The surface covered by this antibody Fv is formed mainly by two helical stretches of a DUF1292 domain-containing protein from Bacillaceae, together with the loops beside them. It is rich in acidic side chains, interspersed with amides, valines and aromatic rings. All structures and binding effects described here are computed predictions, and experiments might show something different.

Target sequence: MKNHRYLLKDDFQAEDLAEDLKVQLEVNRFDNYTITPVASRNELIVQVPDAAGDLEDTVDQFMVDYHKGKMLE

Starting Fv: VH: EVQLVQSGAEVKKPGESLKISCKGSGYNFTSYWIGWVRQMPGKGLEWMGLIHPNTGIIEYSPSFQGQVTISADKSITTAYLQWSSLKASDTAMYYCARVFLGHRRLLDSWGQGTLVTVSS VL: DIVMTQTPLSSPVTLGQPASISCRSSQSLLYKYGRNALSWLQQRPGQPPRLLIYEASKRDSGVPDRFSGSGAGTDFTLKISRVEAEDVGVYYCMQNLHYPPTFGGGTKVEIK

Predicted starting complex, target first:
Amino acid sequence: MKNHRYLLKDDFQAEDLAEDLKVQLEVNRFDNYTITPVASRNELIVQVPDAAGDLEDTVDQFMVDYHKGKMLE
Amino acid sequence: EVQLVQSGAEVKKPGESLKISCKGSGYNFTSYWIGWVRQMPGKGLEWMGLIHPNTGIIEYSPSFQGQVTISADKSITTAYLQWSSLKASDTAMYYCARVFLGHRRLLDSWGQGTLVTVSS
Amino acid sequence: DIVMTQTPLSSPVTLGQPASISCRSSQSLLYKYGRNALSWLQQRPGQPPRLLIYEASKRDSGVPDRFSGSGAGTDFTLKISRVEAEDVGVYYCMQNLHYPPTFGGGTKVEIK
């Protein structure tokens, strides 16, 4: 299992992001992952299997696109 | 970065078949829904339906169910919209757009459009 | 389907002056955590639509701060604080709470 840590900008809510990412991964039929919002640090931790290239790429792309919506607020 | 490039304009006669394309690049194509939107000349936007390229799930708007076929070929990162028998009323601009679920930012990237003209 | 009603149909505006566009939905667009499933799109002449505003009030990447969205529930407003020549086009509201997504009829902004 690999841990990916995402620091969220001030306007983001970790719980909102976690729920939105969960839906994205479910519609893609991925499994064997854990999404943990850390509200006190405004971070998201995503745990994925070591051999999960498509899942990792999907999470990374989702996080990039998510932050685009907030970068100019 | 994210690009959706659609096939070129089409001039057709009623009763002909047509398949137009939308090729995605610059992102993980199979992980995002692709939606189709119609804009008739001088009119507003109409939702047609969407496809999830990885799972193959398709959802049509009720108004377009049975009127068109939505499909995708993930090996070439391309979505399709097709008619088995065109009508003059199918004359319109057709857009594809990427559906991003985060923040409900649906249709966050759009193709350039494909003009379809159907005339006798 | 949720009906989206925009007013006005046309908004001729002097350069540098504000513009205001109204959108009303037939059902509340409020969903969890106080979020509203309402977007605004801009379509410049001869171009595809572009996402401007999501969740009623949040600007998409690259959208100038002269664009602002407000409202909640069934009543939403897009404002342009000082209209520029590049703002000419048609603006659509769109709901994405209930499938299928539906669009307002559009508001044409033009320079007089």
């Amino acid at each position: 299992m690999k841990n990916h840590r995402y620091l969220l900008k001030d306007d983001f809510q970790a719980e909102d992001l976690a729920e939105d990412l969960k839906v994205q991964l479910e519609v893609n039929r991925f499994d064997n992952y854990t999404i943990t919002p850390v509200a006190s640090r405004n971070e998201l931790i995503v745990q994925v299997p070591d051999a999960a290239g498509d899942l990792e790429d999907t999470v990374d792309q989702f996080m990039v696109d998510y932050h685009k919506g907030k970068m100019l607020e | 970065e994210v690009q959706l490039v659609q096939s070129g304009a089409e001039v057709k006669k009623p009763g002909e078949s047509l398949k137009i394309s939308c090729k995605g690049s610059g992102y993980n194509f199979t992980s995002y829904w692709i939606g189709w939107v119609r804009q008739m000349p001088g009119k507003g936007l109409e939702w047609m339906g969407l496809i999830h390229p990885n799972t193959g799930i398709i959802e049509y708007s009720p108004s377009f169910q049975g009127q068109v076929t939505i499909s995708a070929d993930k090996s070439i990162t391309t979505a399709y919209l097709q008619w088995s028998s065109l009508k003059a009323s199918d004359t319109a601009m057709y857009y594809c757009a990427r559906v991003f679920l985060g923040h409900r930012r649906l249709l966050d990237s759009w193709g350039q459009g494909t003009l379809v003209t159907v005339s006798s | 389907d949720i009906v989206m009603t925009q007013t006005p149909l046309s908004s001729p505006v002097t350069l540098g002056q504000p513009a205001s566009i109204s959108c009303r939905s037939s059902q509340s667009l409020l969903y969890k955590y106080g979020r509203n499933a309402l977007s605004w799109l801009q379509q410049r002449p001869g171009q595809p639509p572009r996402l401007l505003i999501y969740e009623a009030s949040k600007r998409d990447s690259g959208v100038p701060d002269r664009f602002s969205g407000s409202g909640a529930g069934t009543d939403f407003t897009l404002k342009i604080s000082r209209v520029e020549a590049e703002d000419v086009g048609v603006y659509y509201c769109m709901q994405n709470l209930h499938y299928p997504p539906t669009f307002g009829g559009g508001t044409k902004v033009e320079i007089k």

One helical stretch presents Glu15, Asp16, Glu19, Asp20, Val23, Gln24, Val27 and Asn28, and the other Asp57, Thr58, Gln61, Phe62, Asp65 and Tyr66. Loops add Asp11, Phe12, Arg29 and Lys68. Target residues carry no prefix, while binder residues are marked H: or L: for the heavy or light chain and are numbered sequentially along it. Each design is compared with the parent sequence, the best one so far. At first this is the starting Fv, which the calculation cannot place reliably on the target.

The first design, H:S31D + L:D60E, alters CDR-H1 and CDR-L2 and is disfavored by the calculation. Neither it nor the parent sequence has a dependable binding mode, so contacts cannot explain the result. An added negative charge may be unwelcome near so acidic a surface.

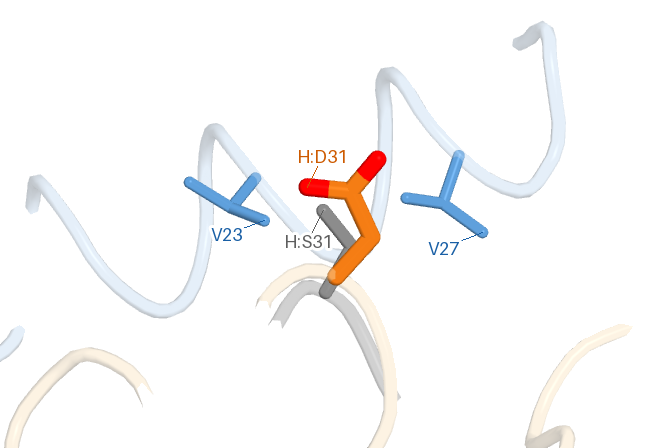
H:S31D near target Val23 and Val27, with the old binder laid onto the new pose, the old side chain in gray, the new one in orange and target residues in blue. The close-ups each come from a single predicted structure, whose polar contacts are dashed; some don't hold up in repeat predictions, and the text doesn't count them.

With H:S31N + H:R105Y, in CDR-H1 and CDR-H3, the design is strongly favored. A defined complex now appears, in which H:Asn31 rests against Asn28, hydrogen-bonds to Thr58, and uses its backbone to bond with Gln24 and Asn28. A neutral amide suits this polar patch because it can both donate and accept hydrogen bonds. H:Tyr105 makes no lasting contact with the target but could influence the shape of its loop, so the credit cannot be divided. Both substitutions enter the parent sequence.

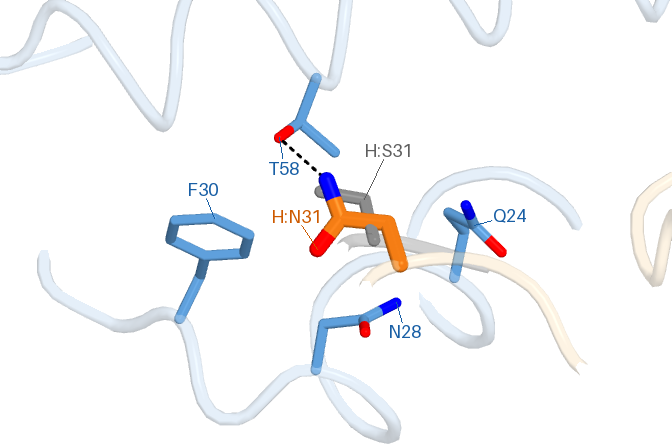
H:S31N with target Gln24, Asn28, Phe30 and Thr58.

The pair H:Y27S + L:R35N, in CDR-H1 and CDR-L1, is strongly disfavored. In the parent sequence, H:Tyr27 only grazes Gln61, while L:Arg35 forms salt bridges with Asp16 and Asp20 and a hydrogen bond to Tyr66. After the change, the Fv can no longer be placed with confidence. The lost salt bridges are a tempting explanation, but the tyrosine ring may equally be supporting CDR-H1 from within.

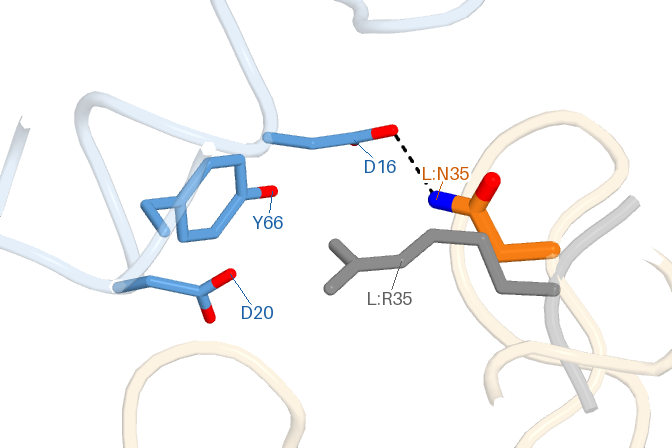
L:R35N with target Asp16, Asp20 and Tyr66.

The single CDR-H1 substitution H:W33F is favored by the calculation and is carried forward. Tryptophan makes only marginal contact with Val27, whereas phenylalanine settles against it. The smaller ring probably fits this hydrophobic spot more easily than the bulky indole does. Since nothing else changes, the gain belongs to this position.

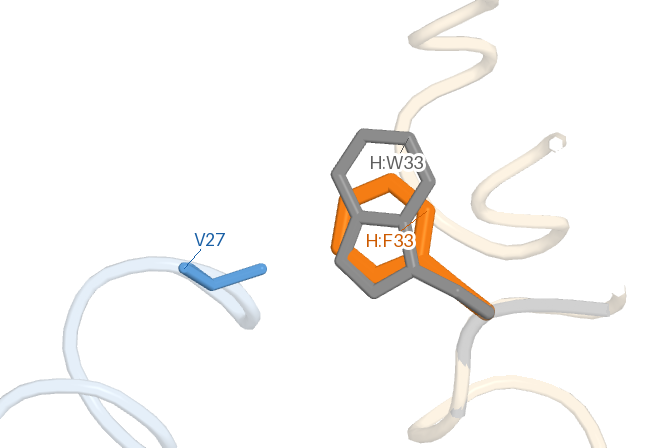
H:W33F beside target Val27.

Next comes H:N31H + L:A37L, which the calculation disfavors. Histidine keeps the asparagine's contacts with Gln24, Asn28 and Thr58 and also reaches Phe30. Position L:37, in CDR-L1, has no persistent contact as either alanine or leucine, yet its loop rearranges. L:Tyr33 gains contacts with Asp16 and Glu19, while L:Lys32 lets go of Asp16 and loses its salt bridge with Asp20. The cost may lie in that shift or in the larger histidine, and neither substitution is kept.

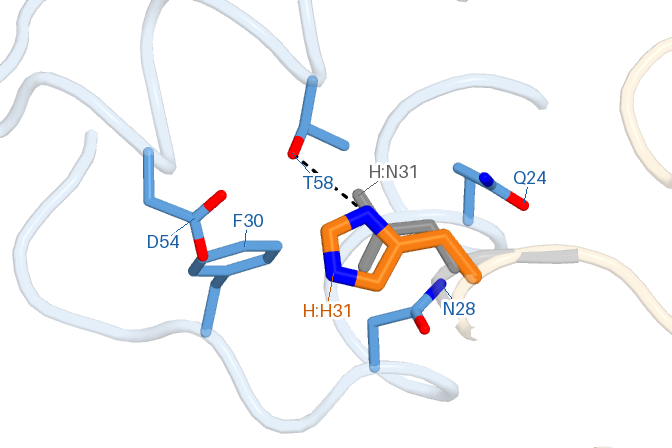
H:N31H with target Gln24, Asn28, Phe30, Asp54 and Thr58.

Combining H:N28L + L:R35I gives a design that is favored, and it becomes the parent sequence. In CDR-H1, H:Asn28 merely brushes Asp57, Thr58 and Gln61, whereas leucine lies against Asp57 and Gln61, presumably using the carbon portions of those polar residues. L:Ile35 gives up the arginine's salt bridges and hydrogen bond, retaining only a light touch on Asp16.

Meanwhile CDR-H3 engages more closely: H:Leu101 meets Val23, and the backbones of H:His103 and H:Arg104 hydrogen-bond to Asp20. H:Asp108 is no longer close to the like charge of Asp65, although L:Lys32 loses its hold on Asp16. One reading is that removing the arginine frees Asp20 for CDR-H3. Whichever substitution drives the gain, the arginine's salt bridges are dispensable in this setting.

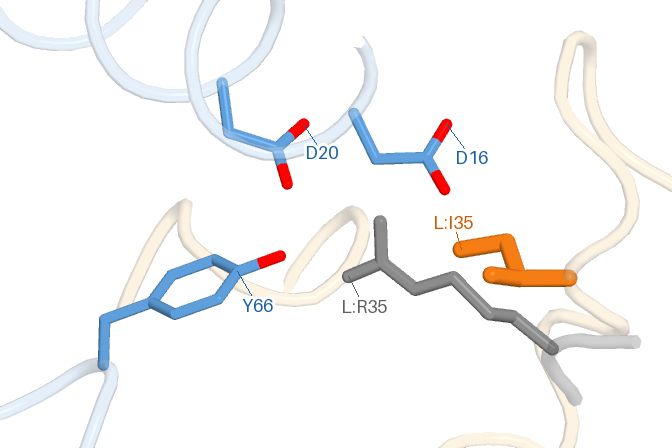
L:R35I with target Asp16, Asp20 and Tyr66.

For H:F100L + L:S61D, in CDR-H3 and CDR-L2, the calculation is strongly unfavorable. H:Phe100 nestles against Phe62, Asp65 and Tyr66, while leucine scarcely reaches Asp65. H:His103 also leaves Phe12, and the CDR-H3 backbone bonds to Asp20 disappear. L:Asp61 makes fuller contact with Lys68 than serine does, but this does not rescue the design. The pattern suggests that a broad aromatic ring at H:100 helps seat the whole loop.

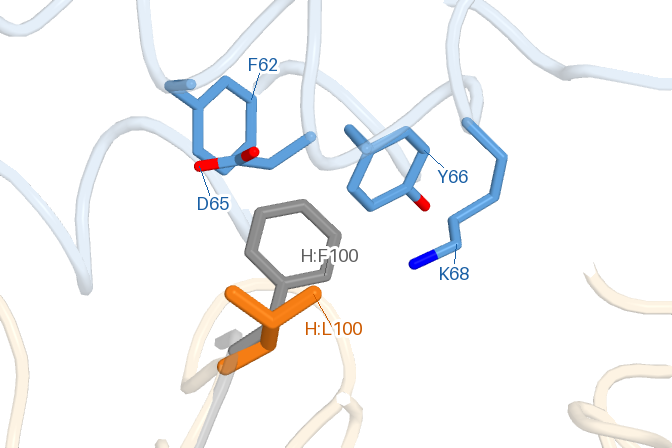
H:F100L with target Phe62, Asp65, Tyr66 and Lys68.

H:N31S + H:F100N is also strongly disfavored. The parent sequence uses these positions to hold the polar patch around Asn28 and the aromatic patch of Phe62 and Tyr66, and with both changed, no reliable binding mode remains. Serine has less reach than asparagine, and a small amide is probably a poor substitute for a phenyl ring among aromatic neighbors. Their separate costs are unknown.

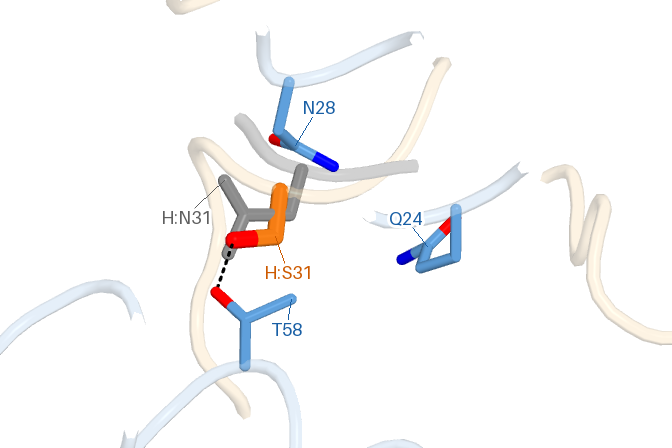
H:N31S with target Gln24, Asn28 and Thr58.

In CDR-H2, H:H52Y alone is strongly disfavored by the calculation. The histidine sits against Val27 and Asn28 and hydrogen-bonds to the latter, but with tyrosine the placement of the entire Fv becomes uncertain. Tyrosine is also aromatic and polar, yet its hydroxyl lies much farther from the backbone than the histidine nitrogens do. The site appears to need the compact ring and its particular bonding geometry.

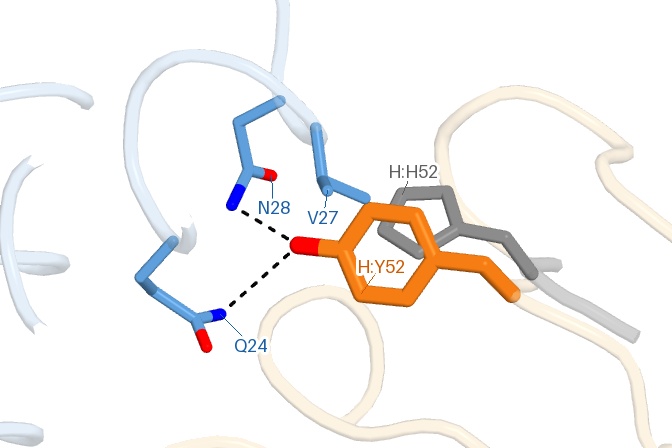
H:H52Y with target Gln24, Val27 and Asn28.

The design H:L28I + H:T55L comes out strongly disfavored. Isoleucine keeps the contact with Asp57 but loses Gln61, and in CDR-H2 leucine leans on Arg29 much as threonine does. Elsewhere, H:His52 loses its snug fit against Asn28, and H:Asp108 approaches Asp65. Isoleucine branches nearer the backbone than leucine, and H:Leu55 adds bulk in the loop that carries H:His52, so either could disturb the fit. These modest contact changes only partly explain so large a penalty.

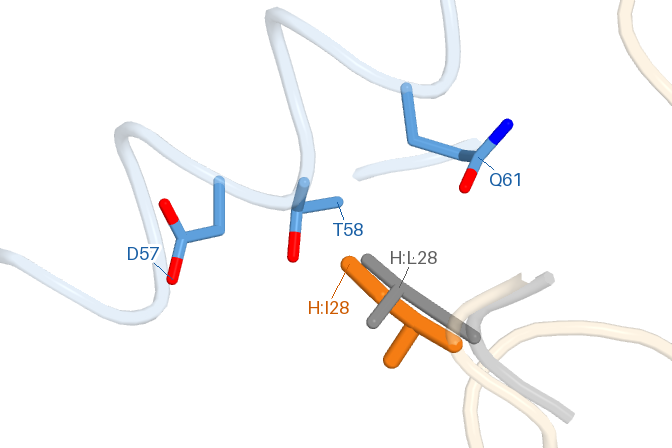
H:L28I with target Asp57, Thr58 and Gln61.

Within CDR-H3, H:F100I + H:G102W is strongly disfavored. H:Gly102 only skims Asp20, Phe62 and Tyr66, whereas tryptophan spreads across these and also Val23, Gln24 and Asp65. H:Leu101 gains Val27 as well. However, H:Ile100 holds none of the phenylalanine's contacts, and H:His103 loses Phe12 and its hydrogen bonds to Asp20 and Tyr66. A large side chain can cover much of the target while the loop around it gives up interactions that seem to matter more.

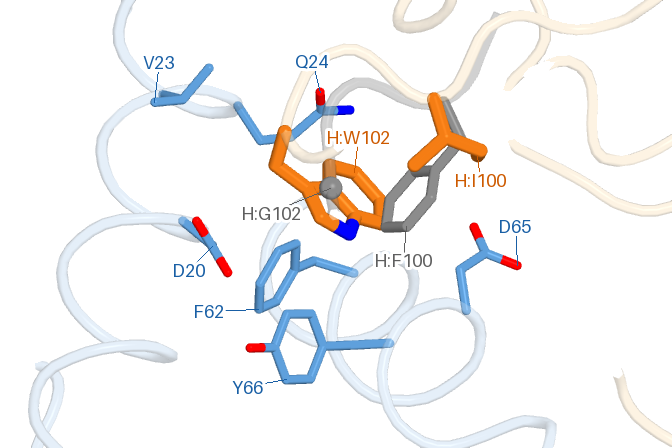
H:F100I + H:G102W with target Asp20, Val23, Gln24, Phe62, Asp65 and Tyr66, the old binder laid onto the new pose.

When H:H103L is made on its own, the calculation strongly disfavors it. This CDR-H3 histidine contacts Phe12 and Tyr66, hydrogen-bonds to the backbone of Tyr66, and bonds through its own backbone to Asp20. Leucine retains only nonpolar contact with Tyr66. The losses spread, as H:Arg104 releases Asp20, L:Tyr33 leaves Glu15, and L:Lys58 no longer rests on Asp11. H:Asp108 also nears Asp65, and new contacts from H:Leu101 to Val27 and L:Lys32 to Asp20 do not compensate. Histidine probably suits the site because it combines a flat ring with hydrogen bonding, and leucine offers neither.

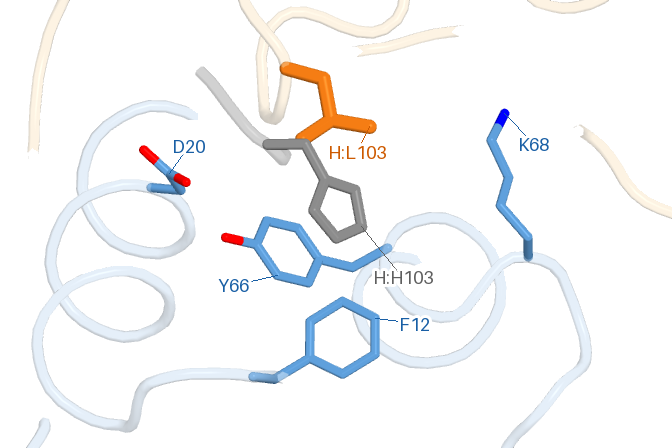
H:H103L with target Phe12, Asp20, Tyr66 and Lys68.

H:N31V + H:L101F is strongly disfavored relative to the parent sequence. Valine stays near Gln24, Asn28 and Thr58 but makes none of the asparagine's hydrogen bonds, even those from the backbone. At H:101, leucine contacts Val23 and Gln24, whereas phenylalanine contacts Val23 and Val27. CDR-H3 again loses Phe12 and its backbone bonds to Asp20. Salt bridges appear from H:Asp108 to Lys68 and from L:Lys32 to Asp20, but they seem a poor exchange for the lost hydrogen bonds. Either substitution could be responsible.

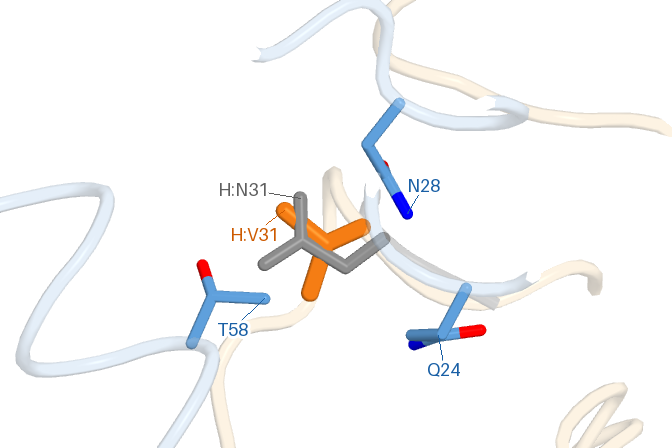
H:N31V with target Gln24, Asn28 and Thr58.

H:N31T + L:K32T is neither favored nor disfavored, so the parent sequence stays. H:Thr31 preserves the backbone bonds to Gln24 and Asn28 and the close fit against Asn28, though not the bond to Thr58. In CDR-L1, L:Thr32 replaces the salt bridge to Glu19 with faint contacts to Asp16 and Glu19. Neither lost interaction appears essential. Threonine and valine are similar in shape, so the contrast hints that polarity helps at H:31, although the accompanying substitutions differ.

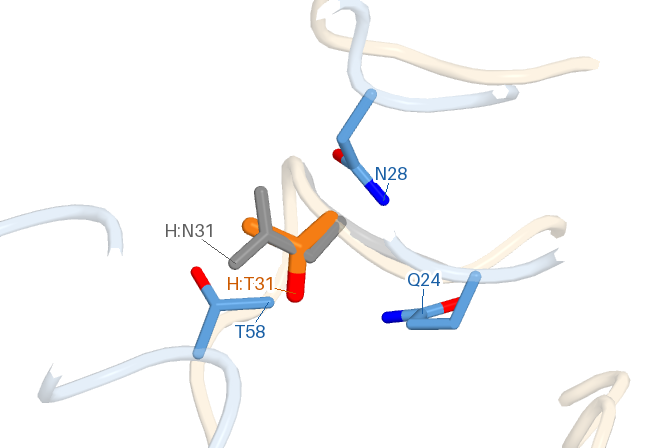
H:N31T with target Gln24, Asn28 and Thr58.

With H:L28D + L:I35R, the design is strongly disfavored by the calculation. Aspartate gives up the leucine's fit against Asp57 and Gln61 and only grazes Thr58 and Gln61, perhaps because Asp57 repels it. L:Arg35 regains its salt bridges with Asp16 and Asp20 and its bond to Tyr66. Yet H:His103 loses Phe12 and Asp20, H:Leu101 slides from Val23 to Val27, and H:Asp108 nears Asp65. This fits the idea that the arginine competes with CDR-H3 for Asp20, although the paired change cannot establish it.

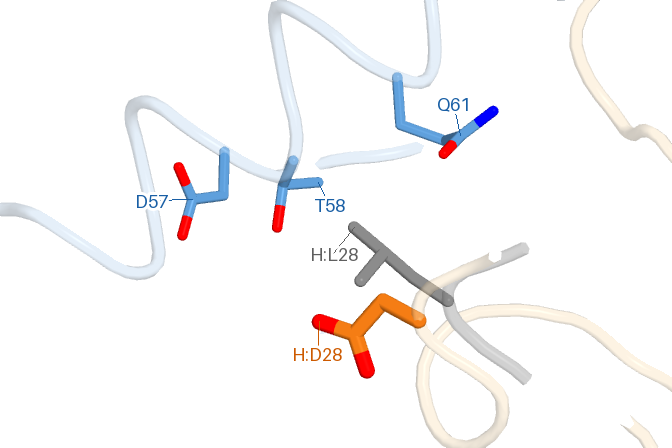
H:L28D with target Asp57, Thr58 and Gln61.

The best design overall carries H:N28L + H:S31N + H:W33F + H:R105Y + L:R35I. It is strongly favored over the starting Fv, and its interface is predicted with confidence.

Final Fv: VH: EVQLVQSGAEVKKPGESLKISCKGSGYLFTNYFIGWVRQMPGKGLEWMGLIHPNTGIIEYSPSFQGQVTISADKSITTAYLQWSSLKASDTAMYYCARVFLGHRYLLDSWGQGTLVTVSS VL: DIVMTQTPLSSPVTLGQPASISCRSSQSLLYKYGINALSWLQQRPGQPPRLLIYEASKRDSGVPDRFSGSGAGTDFTLKISRVEAEDVGVYYCMQNLHYPPTFGGGTKVEIK

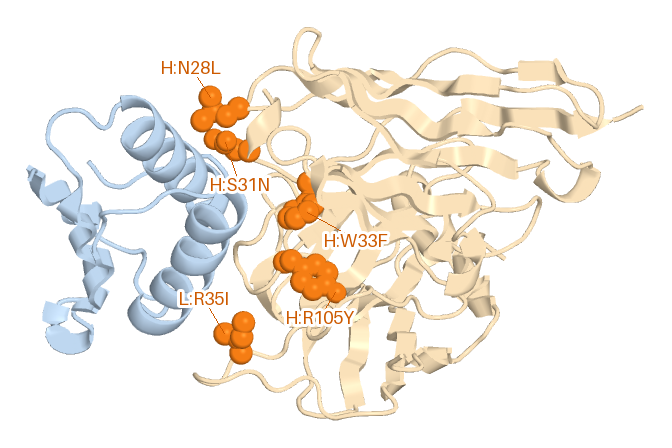
The whole final complex, with the target in pale blue, the binder in pale orange and the side chains that differ from the start as orange spheres.

Against this target, the predictions favor a CDR-H3 seated on the aromatic residues, with phenylalanine at H:100 against Phe62 and Tyr66 and histidine at H:103 against Phe12 and Tyr66. The favored loop keeps leucine at H:101 and glycine at H:102, and offers its backbone to Asp20. Around Val27 and Asn28, the preference is for compact rings, phenylalanine at H:33 and histidine at H:52, together with a neutral polar asparagine or threonine at H:31. Leucine at H:28 and isoleucine at L:35 are favored as a pair, and H:Tyr105 is supported only in combination with H:Asn31. Salt bridges from H:Arg98 to Asp65, L:Asp60 to Lys68 and L:Lys32 to Glu19 complete the modelled interface, although the one to Glu19 appears replaceable.

The predictions weigh against designs that replace the CDR-H3 rings with aliphatic or small polar side chains, enlarge the rings at H:33 or H:52, or put aspartate at H:28 or H:31, with much of that evidence coming from paired substitutions. Acidic as the surface is, designs that gain salt bridges are still disfavored when CDR-H3 loses its hold on Asp20 and Phe12.